# Substitutions in a minibinder against a peptidase M15A domain protein

The target is a peptidase M15A C-terminal domain-containing protein from Betaproteobacteria, possibly a single domain of it: MTPRKPVPALLLRDYYMGRDKLYRSELTRELRANARDTLRRVNRLLRRAGMMRKVSSGWRPAAINAGVPGAAKGSRHLTCLAIDLEDRDGALDAWCLAHLDVLETLGLWLENPQATIGWCHLQTRPPRSGSRVFMP

The starting design is an 83-residue minibinder: DEVERELRALERLAETATGEEALRAFEVAERRFAAYVGEPDSDRERAERIVRVLERLLERAGGDATESYRDSLEYARDALADL

Here is the predicted structure of the unmutated complex.
Amino acid sequence: MTPRKPVPALLLRDYYMGRDKLYRSELTRELRANARDTLRRVNRLLRRAGMMRKVSSGWRPAAINAGVPGAAKGSRHLTCLAIDLEDRDGALDAWCLAHLDVLETLGLWLENPQATIGWCHLQTRPPRSGSRVFMP
Amino acid sequence: DEVERELRALERLAETATGEEALRAFEVAERRFAAYVGEPDSDRERAERIVRVLERLLERAGGDATESYRDSLEYARDALADL
């Protein structure tokens, strides 16, 4: 039998994308704690899905967020409560839709895959609607 | 075995590296830790050894260690606790 493929944990270094050096004063102790918690939940999700994914957007300091087309002024990326993962084939988005019970257990909310073609957006706080799958 | 040889090499490096060399070694060891805890049947003993390597490397980096490295160590400790 072939052993199950490992899924290496995402690292804080991957989540910060070098922005922790460039915008150091904005990365408070609270935000760093949020980042660790976000990655803990996401790593557990990725292990259950059996998928390796790259971070396409992690922490977004204010200047970075302002430059993202369509980004909300109150984006959860500003406070390390959200992550975007590359999902070119849409397989992670599809897996999440099929396993909303896992998202509920882990305390993760999914932005509707129809709004996130090419990536998967997960966050650790409910949207205004409260729905597990939400529209931007 | 090859994993054991790699781990012993990291442990030896943790005994000698300082300053920037210790930080570079920390990044290598951190990536190895991420791989170990990602295994389906993670080896807690090996994961514990790597966390000790990370701790030692930060101590030896001295003033070159920034808050981000200390956060990475705490993150690794959290992951170890989940095994």
């Amino acid at each position: 039998m072939t052993p199950r493929k490992p899924v290496p944990a995402l690292l804080l270094r991957d989540y910060y994308m070098g922005r922790d050096k460039l915008y150091r004063s904005e990365l408070t102790r609270e935000l760093r704690a949020n980042a660790r918690d976000t990655l803990r939940r996401v790593n557990r999700l990725l292990r259950r899905a059996g998928m390796m994914r790259k971070v396409s957007s992690g922490w977004r300091p204010a200047a970075i967020n302002a430059g993202v087309p369509g980004a909300a002024k109150g984006s959860r990326h500003l406070t390390c409560l959200a992550i975007d993962l590359e999902d070119r084939d849409g397989a992670l988005d599809a897996w999440c839709l099929a396993h909303l019970d896992v998202l509920e257990t882990l305390g993760l909310w999914l932005e509707n895959p129809q709004a996130t073609i090419g990536w998967c957006h997960l966050q650790t706080r409910p949207p205004r609607s409260g729905s597990r799958v939400f529209m931007p | 075995d090859e994993v054991e040889r790699e781990l012993r090499a990291l442990e030896r490096l943790a005994e000698t590296a300082t300053g920037e060399e210790a930080l570079r070694a920390f990044e290598v060891a951190e990536r190895r830790f991420a791989a170990y805890v990602g295994e389906p049947d993670s080896d807690r003993e090996r994961a514990e050894r790597i966390v000790r390597v990370l701790e030692r490397l930060l101590e030896r980096a001295g003033g070159d260690a920034t808050e981000s490295y200390r956060d990475s160590l705490e993150y690794a400790r959290d992951a170890l606790a989940d095994l």

The target site combines a largely nonpolar loop, Pro6 to Leu11, with helices rich in arginine. The binder's helix 2 lies along that loop, while its helix 4 faces target Leu12, Arg32, Arg36, Leu39 and Arg40. All structures and binding effects here are computed, and none has been tested experimentally.

Each mutant is built from and compared with the reference, the best design so far, initially the starting design. Substitutions are always in the binder.

## 1. Glu27 to Trp, Gly38 to Leu

In helix 2, Glu27 rests against target Arg13, and Gly38 forms a backbone hydrogen bond with target Val7. Is this pair expected to strengthen, weaken or preserve binding?

Result: It weakens binding greatly, by this estimate. Trp27 still meets Arg13, and Leu38 touches target Val7 and Pro8 without the backbone bond. Binder Ser72 also loses its hydrogen bond to Arg13. Leucine may obstruct the backbones' close approach, though either substitution could be responsible.

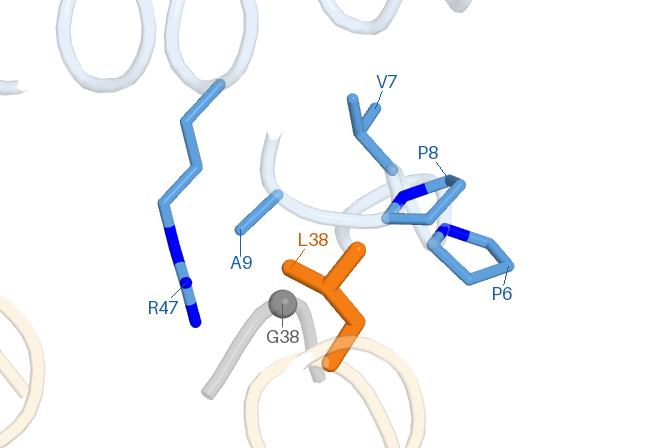
Gly38 to Leu near target Val7 and Pro8, with the old residue gray, the new orange and the target's residues blue. In every panel, a dashed line is a polar contact in that particular model; the text follows the consensus of the predictions, so the two can differ.

## 2. Glu39 to Asp, Tyr75 to Asp

Loop residue Glu39 touches target Pro6. Tyr75, in helix 4, lies against target Leu12, Arg36 and Leu39, hydrogen bonding to Asn43 and the Leu10 backbone. Is this mutant predicted to outperform the reference?

Result: No; it is predicted to fall far short. The binder shifts, Asp39 only grazes target Arg47, and Asp75 keeps Leu12 while pairing with target Arg32. A short carboxylate probably replaces the ring poorly on this nonpolar patch, although its effect is not isolated.

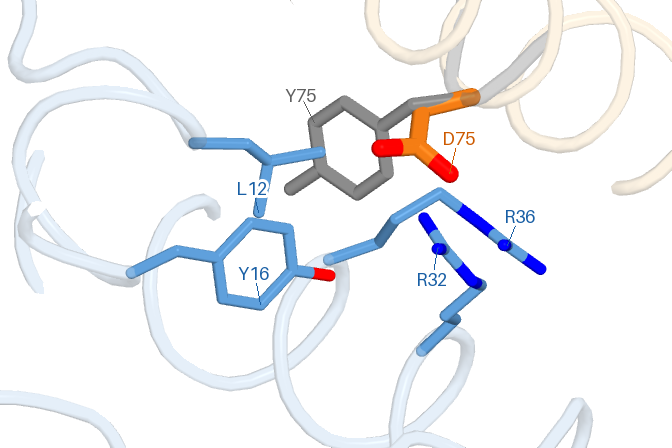
Tyr75 to Asp near target Leu12, Arg32 and Arg36, with the old binder overlaid on the new pose.

## 3. Ala34 to Leu

Ala34, in helix 2, nestles against target Ala9 and Leu11 and shares a backbone hydrogen bond with Ala9. Is predicted binding diminished by leucine here?

Result: Yes, it is greatly diminished in the model. Leu34 touches Ala9 but loses both Leu11 and the hydrogen bond. Alanine's small methyl group likely lets the backbones meet.

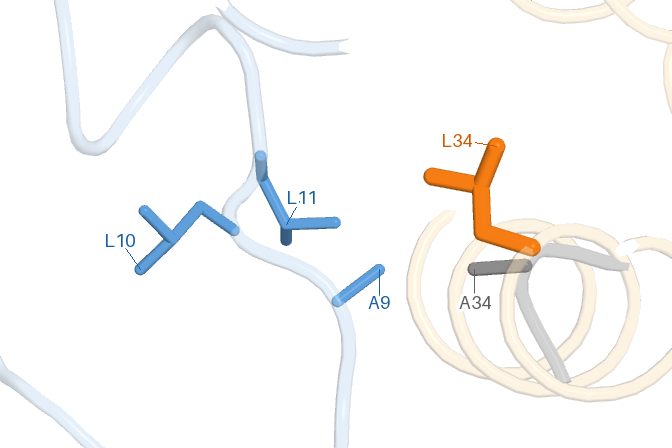
Ala34 to Leu beside target Ala9, Leu10 and Leu11.

## 4. Ala34 to Trp

The same alanine, bonded to target Ala9, now becomes a broad aromatic residue. Do the predictions advise avoiding this?

Result: Yes, predicted binding drops. Trp34 touches target Ala9 and Leu11, and contacts appear elsewhere, including binder Asp71 with target Leu12 and Tyr16. The bond to Ala9 is again missing, a plausible cause. Tryptophan costs less than leucine, so size alone does not set the penalty.

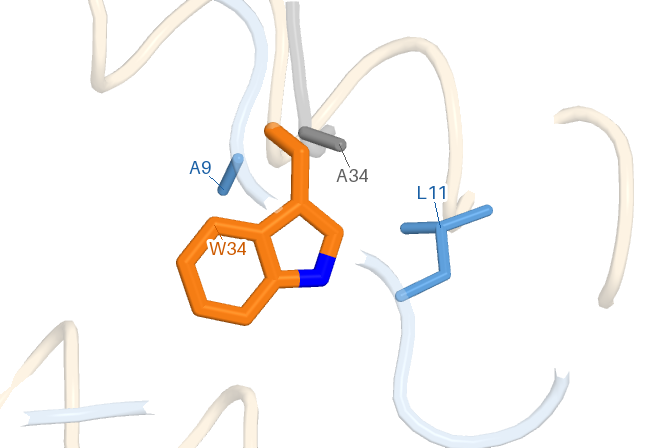
Ala34 to Trp beside target Ala9 and Leu11.

## 5. Phe26 to Trp, Glu67 to Leu

Phe26, in helix 2, grazes target Arg13, while Glu67, in helix 4, forms a salt bridge with target Arg32. Does modeled binding rise, fall or hold?

Result: It falls sharply, by this estimate. Trp26 remains peripheral, Leu67 touches Arg32 without pairing with its charge, and binder Ser72 loses its bond to Arg13. The missing salt bridge is a likely contributor, but the two effects cannot be separated.

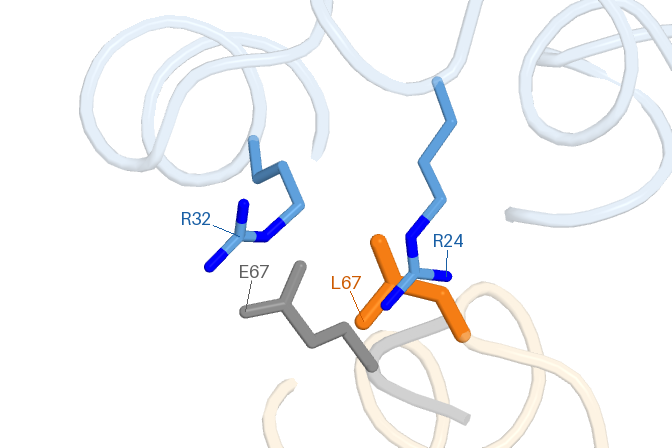
Glu67 to Leu near target Arg24 and Arg32.

## 6. Val37 to Lys

Val37, in helix 2, lightly brushes target Ala9 and Arg47. Is the lysine mutant expected to bind better than the reference?

Result: No; it is predicted to underperform. Lys37 only brushes Arg47, so the contacts explain little. A positive charge near arginine may be unfavorable.

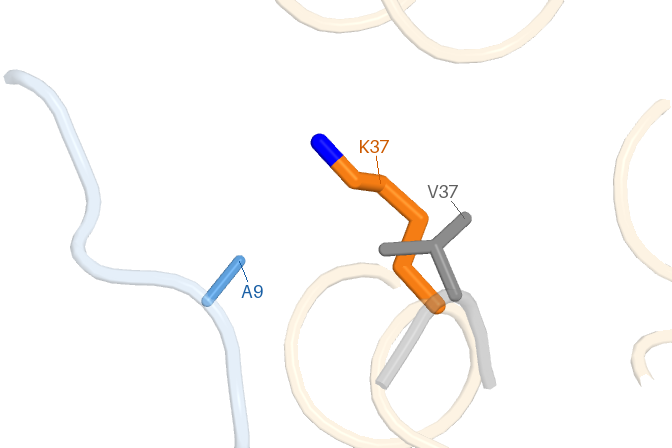
Val37 to Lys near target Ala9.

## 7. Pro40 to Trp, Asp82 to Trp

Loop residue Pro40 sits against target Pro6, and Asp82, in helix 4, pairs with target Arg40. Do two tryptophans diminish computed binding?

Result: Yes, computed binding is diminished. Trp40 finds no lasting contact, and Trp82 leans on Arg40 without a salt bridge. The added surface apparently fails to replace the two lost interactions.

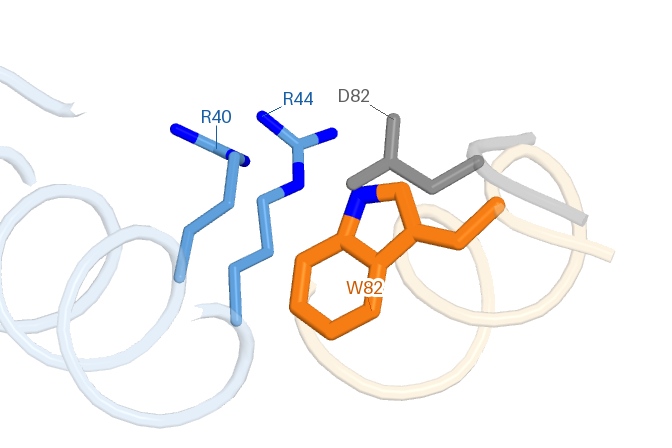
Asp82 to Trp near target Arg40 and Arg44.

## 8. Ser68 to Arg

Ser68, in helix 4, is just within reach of target Arg13 and Asp20. Going by the model, should arginine be avoided here?

Result: Yes, predicted binding drops steeply. The binder adopts a different pose, with Arg68 close to Arg13. Repulsion between like charges, perhaps with crowding, is a reasonable explanation.

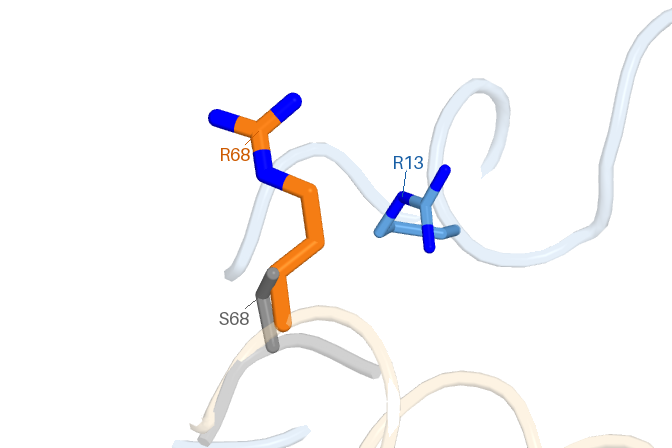
Ser68 to Arg near target Arg13, with the old binder overlaid on the new pose.

## 9. Tyr75 to Phe, Asp78 to Glu

Tyr75 covers target Leu12, Arg36 and Leu39 and hydrogen bonds to target Leu10 and Asn43. One helical turn along, Asp78 scarcely reaches Arg36. Is the pair expected to strengthen, weaken or preserve binding?

Result: It strengthens binding, by this estimate, and the mutant becomes the reference. Phe75 keeps the ring contacts without the hydrogen bonds, and Glu78 forms a salt bridge with Arg36, while binder Ser72 loses its bond to target Arg13. Glutamate's longer reach may help, as may a less polar ring among leucines; neither is tested alone.

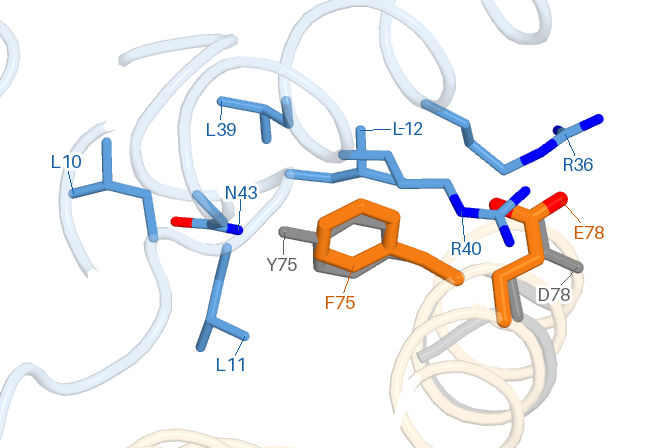
Tyr75 to Phe and Asp78 to Glu near target Leu12, Arg36, Leu39 and Asn43.

## 10. Gly38 to Phe, Asp71 to Leu

Gly38 bonds to the backbone of target Val7, and Asp71, in helix 4, pairs with both target Arg32 and Arg36. Is this mutant predicted to outperform the new reference?

Result: No; it is predicted to do far worse. The binder docks differently, with Phe38 against target Leu39 and Arg40, and Leu71 against target Lys21. Removing an anchor from each helix probably undoes the original arrangement.

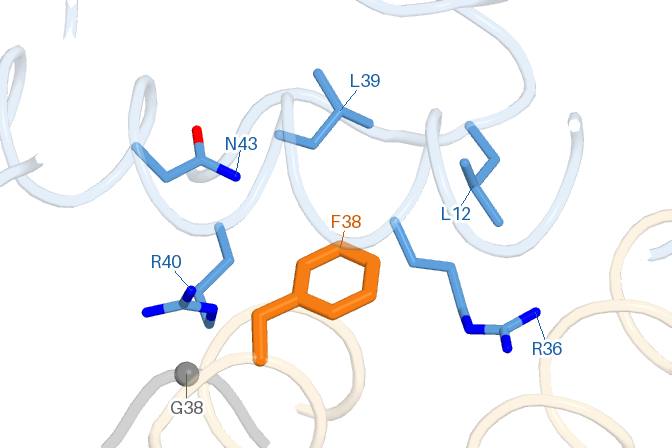
Gly38 to Phe near target Leu39 and Arg40, with the old binder overlaid on the new pose.

## 11. Glu30 to Asp, Ala34 to Tyr

Glu30, in helix 2, touches target Leu11 and pairs with target Arg13, while Ala34 meets target Ala9 and Leu11. Is predicted binding diminished in this mutant?

Result: Yes, severely, in the model. Asp30 keeps the salt bridge but loses Leu11. Tyr34 touches Ala9 and Leu11, yet the backbone bonds to target Ala9 and Val7 both vanish. The ring may unseat the helix, and the shorter acid may add to the cost.

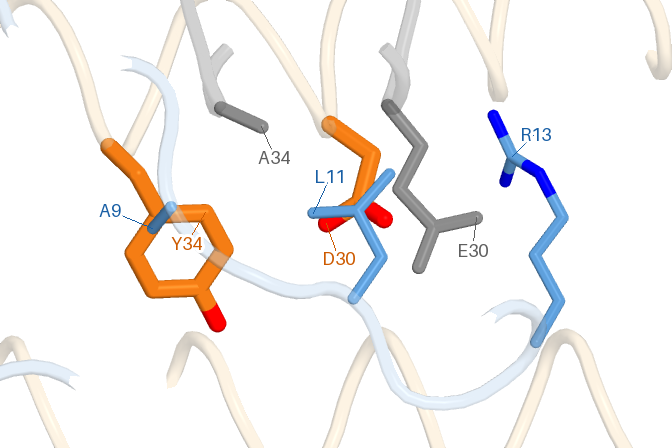
Ala34 to Tyr and Glu30 to Asp beside target Ala9, Leu11 and Arg13.

## 12. Ala34 to Leu, Val37 to Tyr

Ala34 bonds to target Ala9, and in this reference the backbone of Val37 hydrogen bonds to target Arg47. Do the predictions advise avoiding this pair?

Result: Yes, predicted binding drops greatly. The binder shifts, Leu34 retains only target Leu11, and Tyr37 grazes target Arg4. Both backbone bonds to the target loop disappear, along with the salt bridge between binder Arg31 and target Asp14. New contacts from binder Tyr36 apparently cannot compensate.

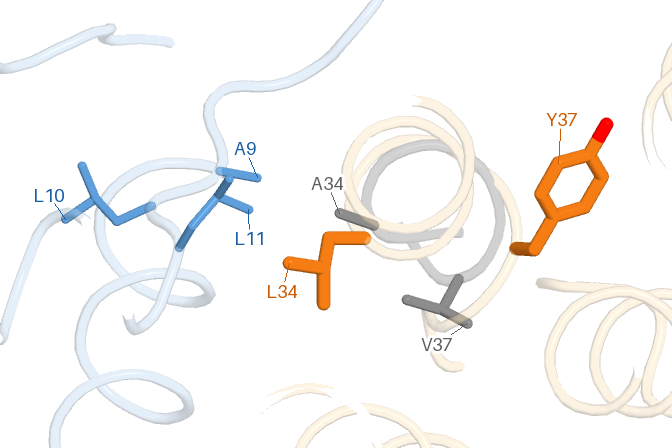
Ala34 to Leu and Val37 to Tyr with target Ala9, Leu10 and Leu11.

## 13. Arg31 to His, Asp41 to Glu

Arg31, in helix 2, touches target Leu11 and pairs with target Asp14, though it lies near positively charged target Arg13. Loop residue Asp41 has no stable target contact. Does modeled binding rise, fall or hold?

Result: It falls, by this estimate. His31 barely reaches Leu11, and Glu41 remains unengaged. Losing the Asp14 salt bridge is the likelier cause, though it is not isolated.

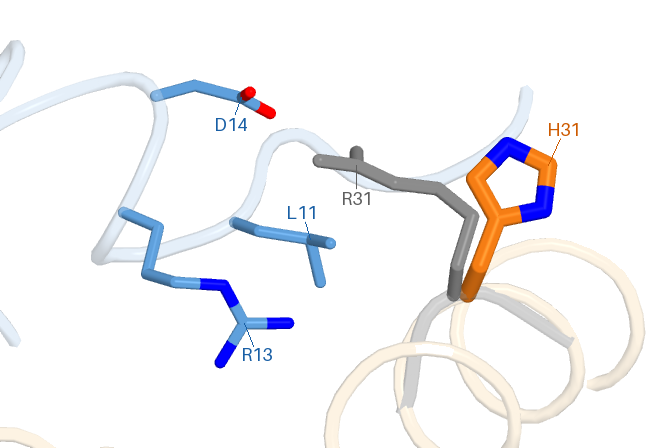
Arg31 to His near target Leu11, Arg13 and Asp14.

## 14. Ala34 to Leu

Ala34 still fits against target Ala9 and Leu11, now with Phe75 and Glu78 in the binder. Is leucine predicted to outperform the reference in this setting?

Result: No; predicted binding is far weaker. The binder shifts, Leu34 keeps only Ala9, and both backbone bonds to the target loop break. Binder Pro40 also leaves target Arg4 and Pro6, suggesting that alanine helps seat this whole stretch.

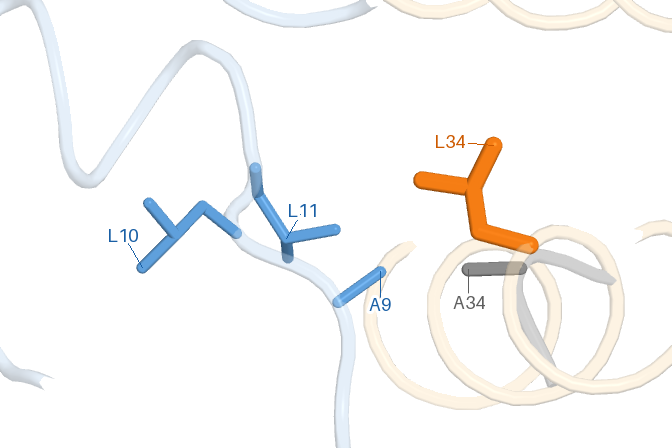
Ala34 to Leu near target Ala9 and Leu11, with the old binder overlaid on the new pose.

## 15. Ala34 to Phe, Phe75 to Trp

Ala34 bonds to target Ala9, and Phe75 covers target Leu12, Arg36 and Leu39. Does enlarging both diminish computed binding?

Result: Yes, computed binding is diminished. Trp75 keeps those contacts and adds target Leu11, but Phe34 only skims the target, the binder shifts, and the backbone-to-backbone bonds with target Ala9 and Val7 are lost. This resembles the other Ala34 mutants, leaving tryptophan's own effect unknown.

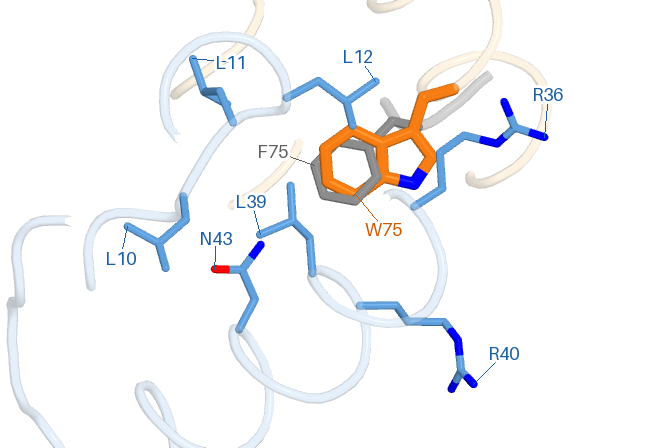
Phe75 to Trp among target Leu11, Leu12, Arg36 and Leu39.

## 16. Ala79 to Leu

Ala79, in helix 4, makes no consistent contact with the target. Going by the model, should leucine be avoided here?

Result: No, it boosts predicted binding, and this mutant becomes the reference. Leu79 reaches target Ala9. The longer nonpolar side chain probably fills space that alanine leaves empty, without sacrificing an existing contact.

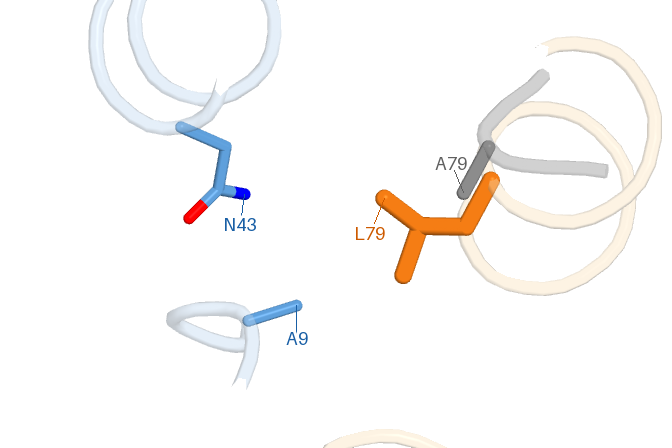
Ala79 to Leu near target Ala9 and Asn43.

## 17. Gly38 to Phe, Phe75 to Glu

Gly38 bonds to target Val7, and Phe75 rests on target Leu12, Arg36 and Leu39. Is the pair expected to strengthen, weaken or preserve binding?

Result: It weakens binding greatly, by this estimate. Phe38 loses the backbone bond and merely brushes target Ala9. Glu75 pairs with Arg36 but abandons both leucines, and binder Glu67 loses its salt bridge to target Arg32. As with aspartate, charge seems a poor exchange for the ring, although Phe38 may share the blame.

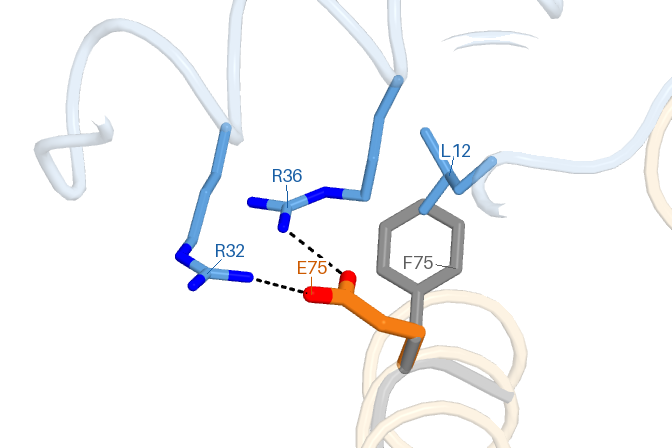
Phe75 to Glu near target Leu12, Arg32 and Arg36.

## 18. Gly38 to Phe

Gly38, the backbone partner of target Val7, now changes alone. Is this mutant predicted to outperform the reference?

Result: No; it is predicted to underperform. Phe38 contacts target Ala9, Asn43 and Arg47, but the Val7 bond is gone. Binder Leu79 loses Ala9, and binder Asp82 its salt bridge to target Arg40. The ring appears to displace more useful interactions than it adds.

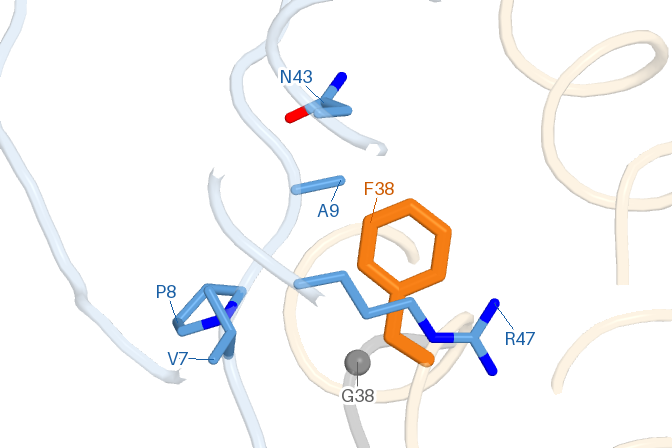
Gly38 to Phe among target Val7, Ala9, Asn43 and Arg47.

## What this target wants from a binder

The best design is mutant 16, which carries Tyr75 to Phe, Asp78 to Glu and Ala79 to Leu and is predicted to bind far better than the start: DEVERELRALERLAETATGEEALRAFEVAERRFAAYVGEPDSDRERAERIVRVLERLLERAGGDATESYRDSLEFARELLADL

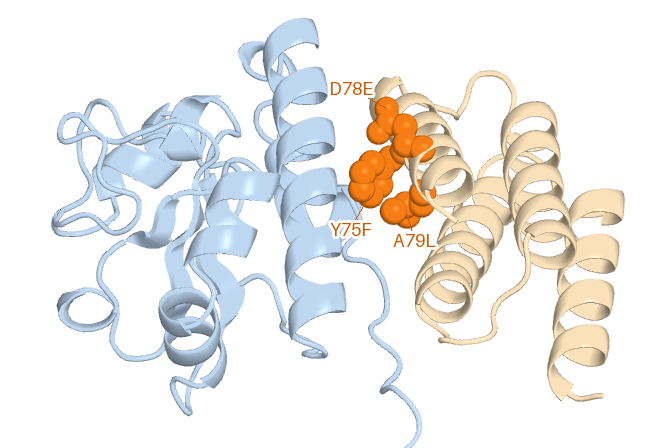
The final complex, with the target pale blue, the binder pale orange and the substituted side chains as orange spheres.

Along helix 2, the predictions favor small residues, Ala34 and Gly38, whose backbones bond to target Ala9 and Val7. Every enlargement tried at either position loses its bond and lowers predicted binding. Nearby, binder Glu30 and Arg31 complement the charges of target Arg13 and Asp14, and binder Pro40 rests on target Arg4 and Pro6.

Along helix 4, they favor a nonpolar center: an aromatic ring at position 75 over target Leu12 and Leu39, and leucine at 79 reaching target Ala9. Around it, binder acids meet target arginines: Glu67 with Arg32, Asp71 with Arg32 and Arg36, Glu78 with Arg36, and Asp82 with Arg40 and Arg44. Support for the ring, the proline and the individual salt bridges comes from paired substitutions and is less certain.

The predictions argue against bulk at binder positions 34 and 38, positive side chains at 37 and 68, an acid at 75, and hydrophobic replacements for the acids that meet the target's arginines.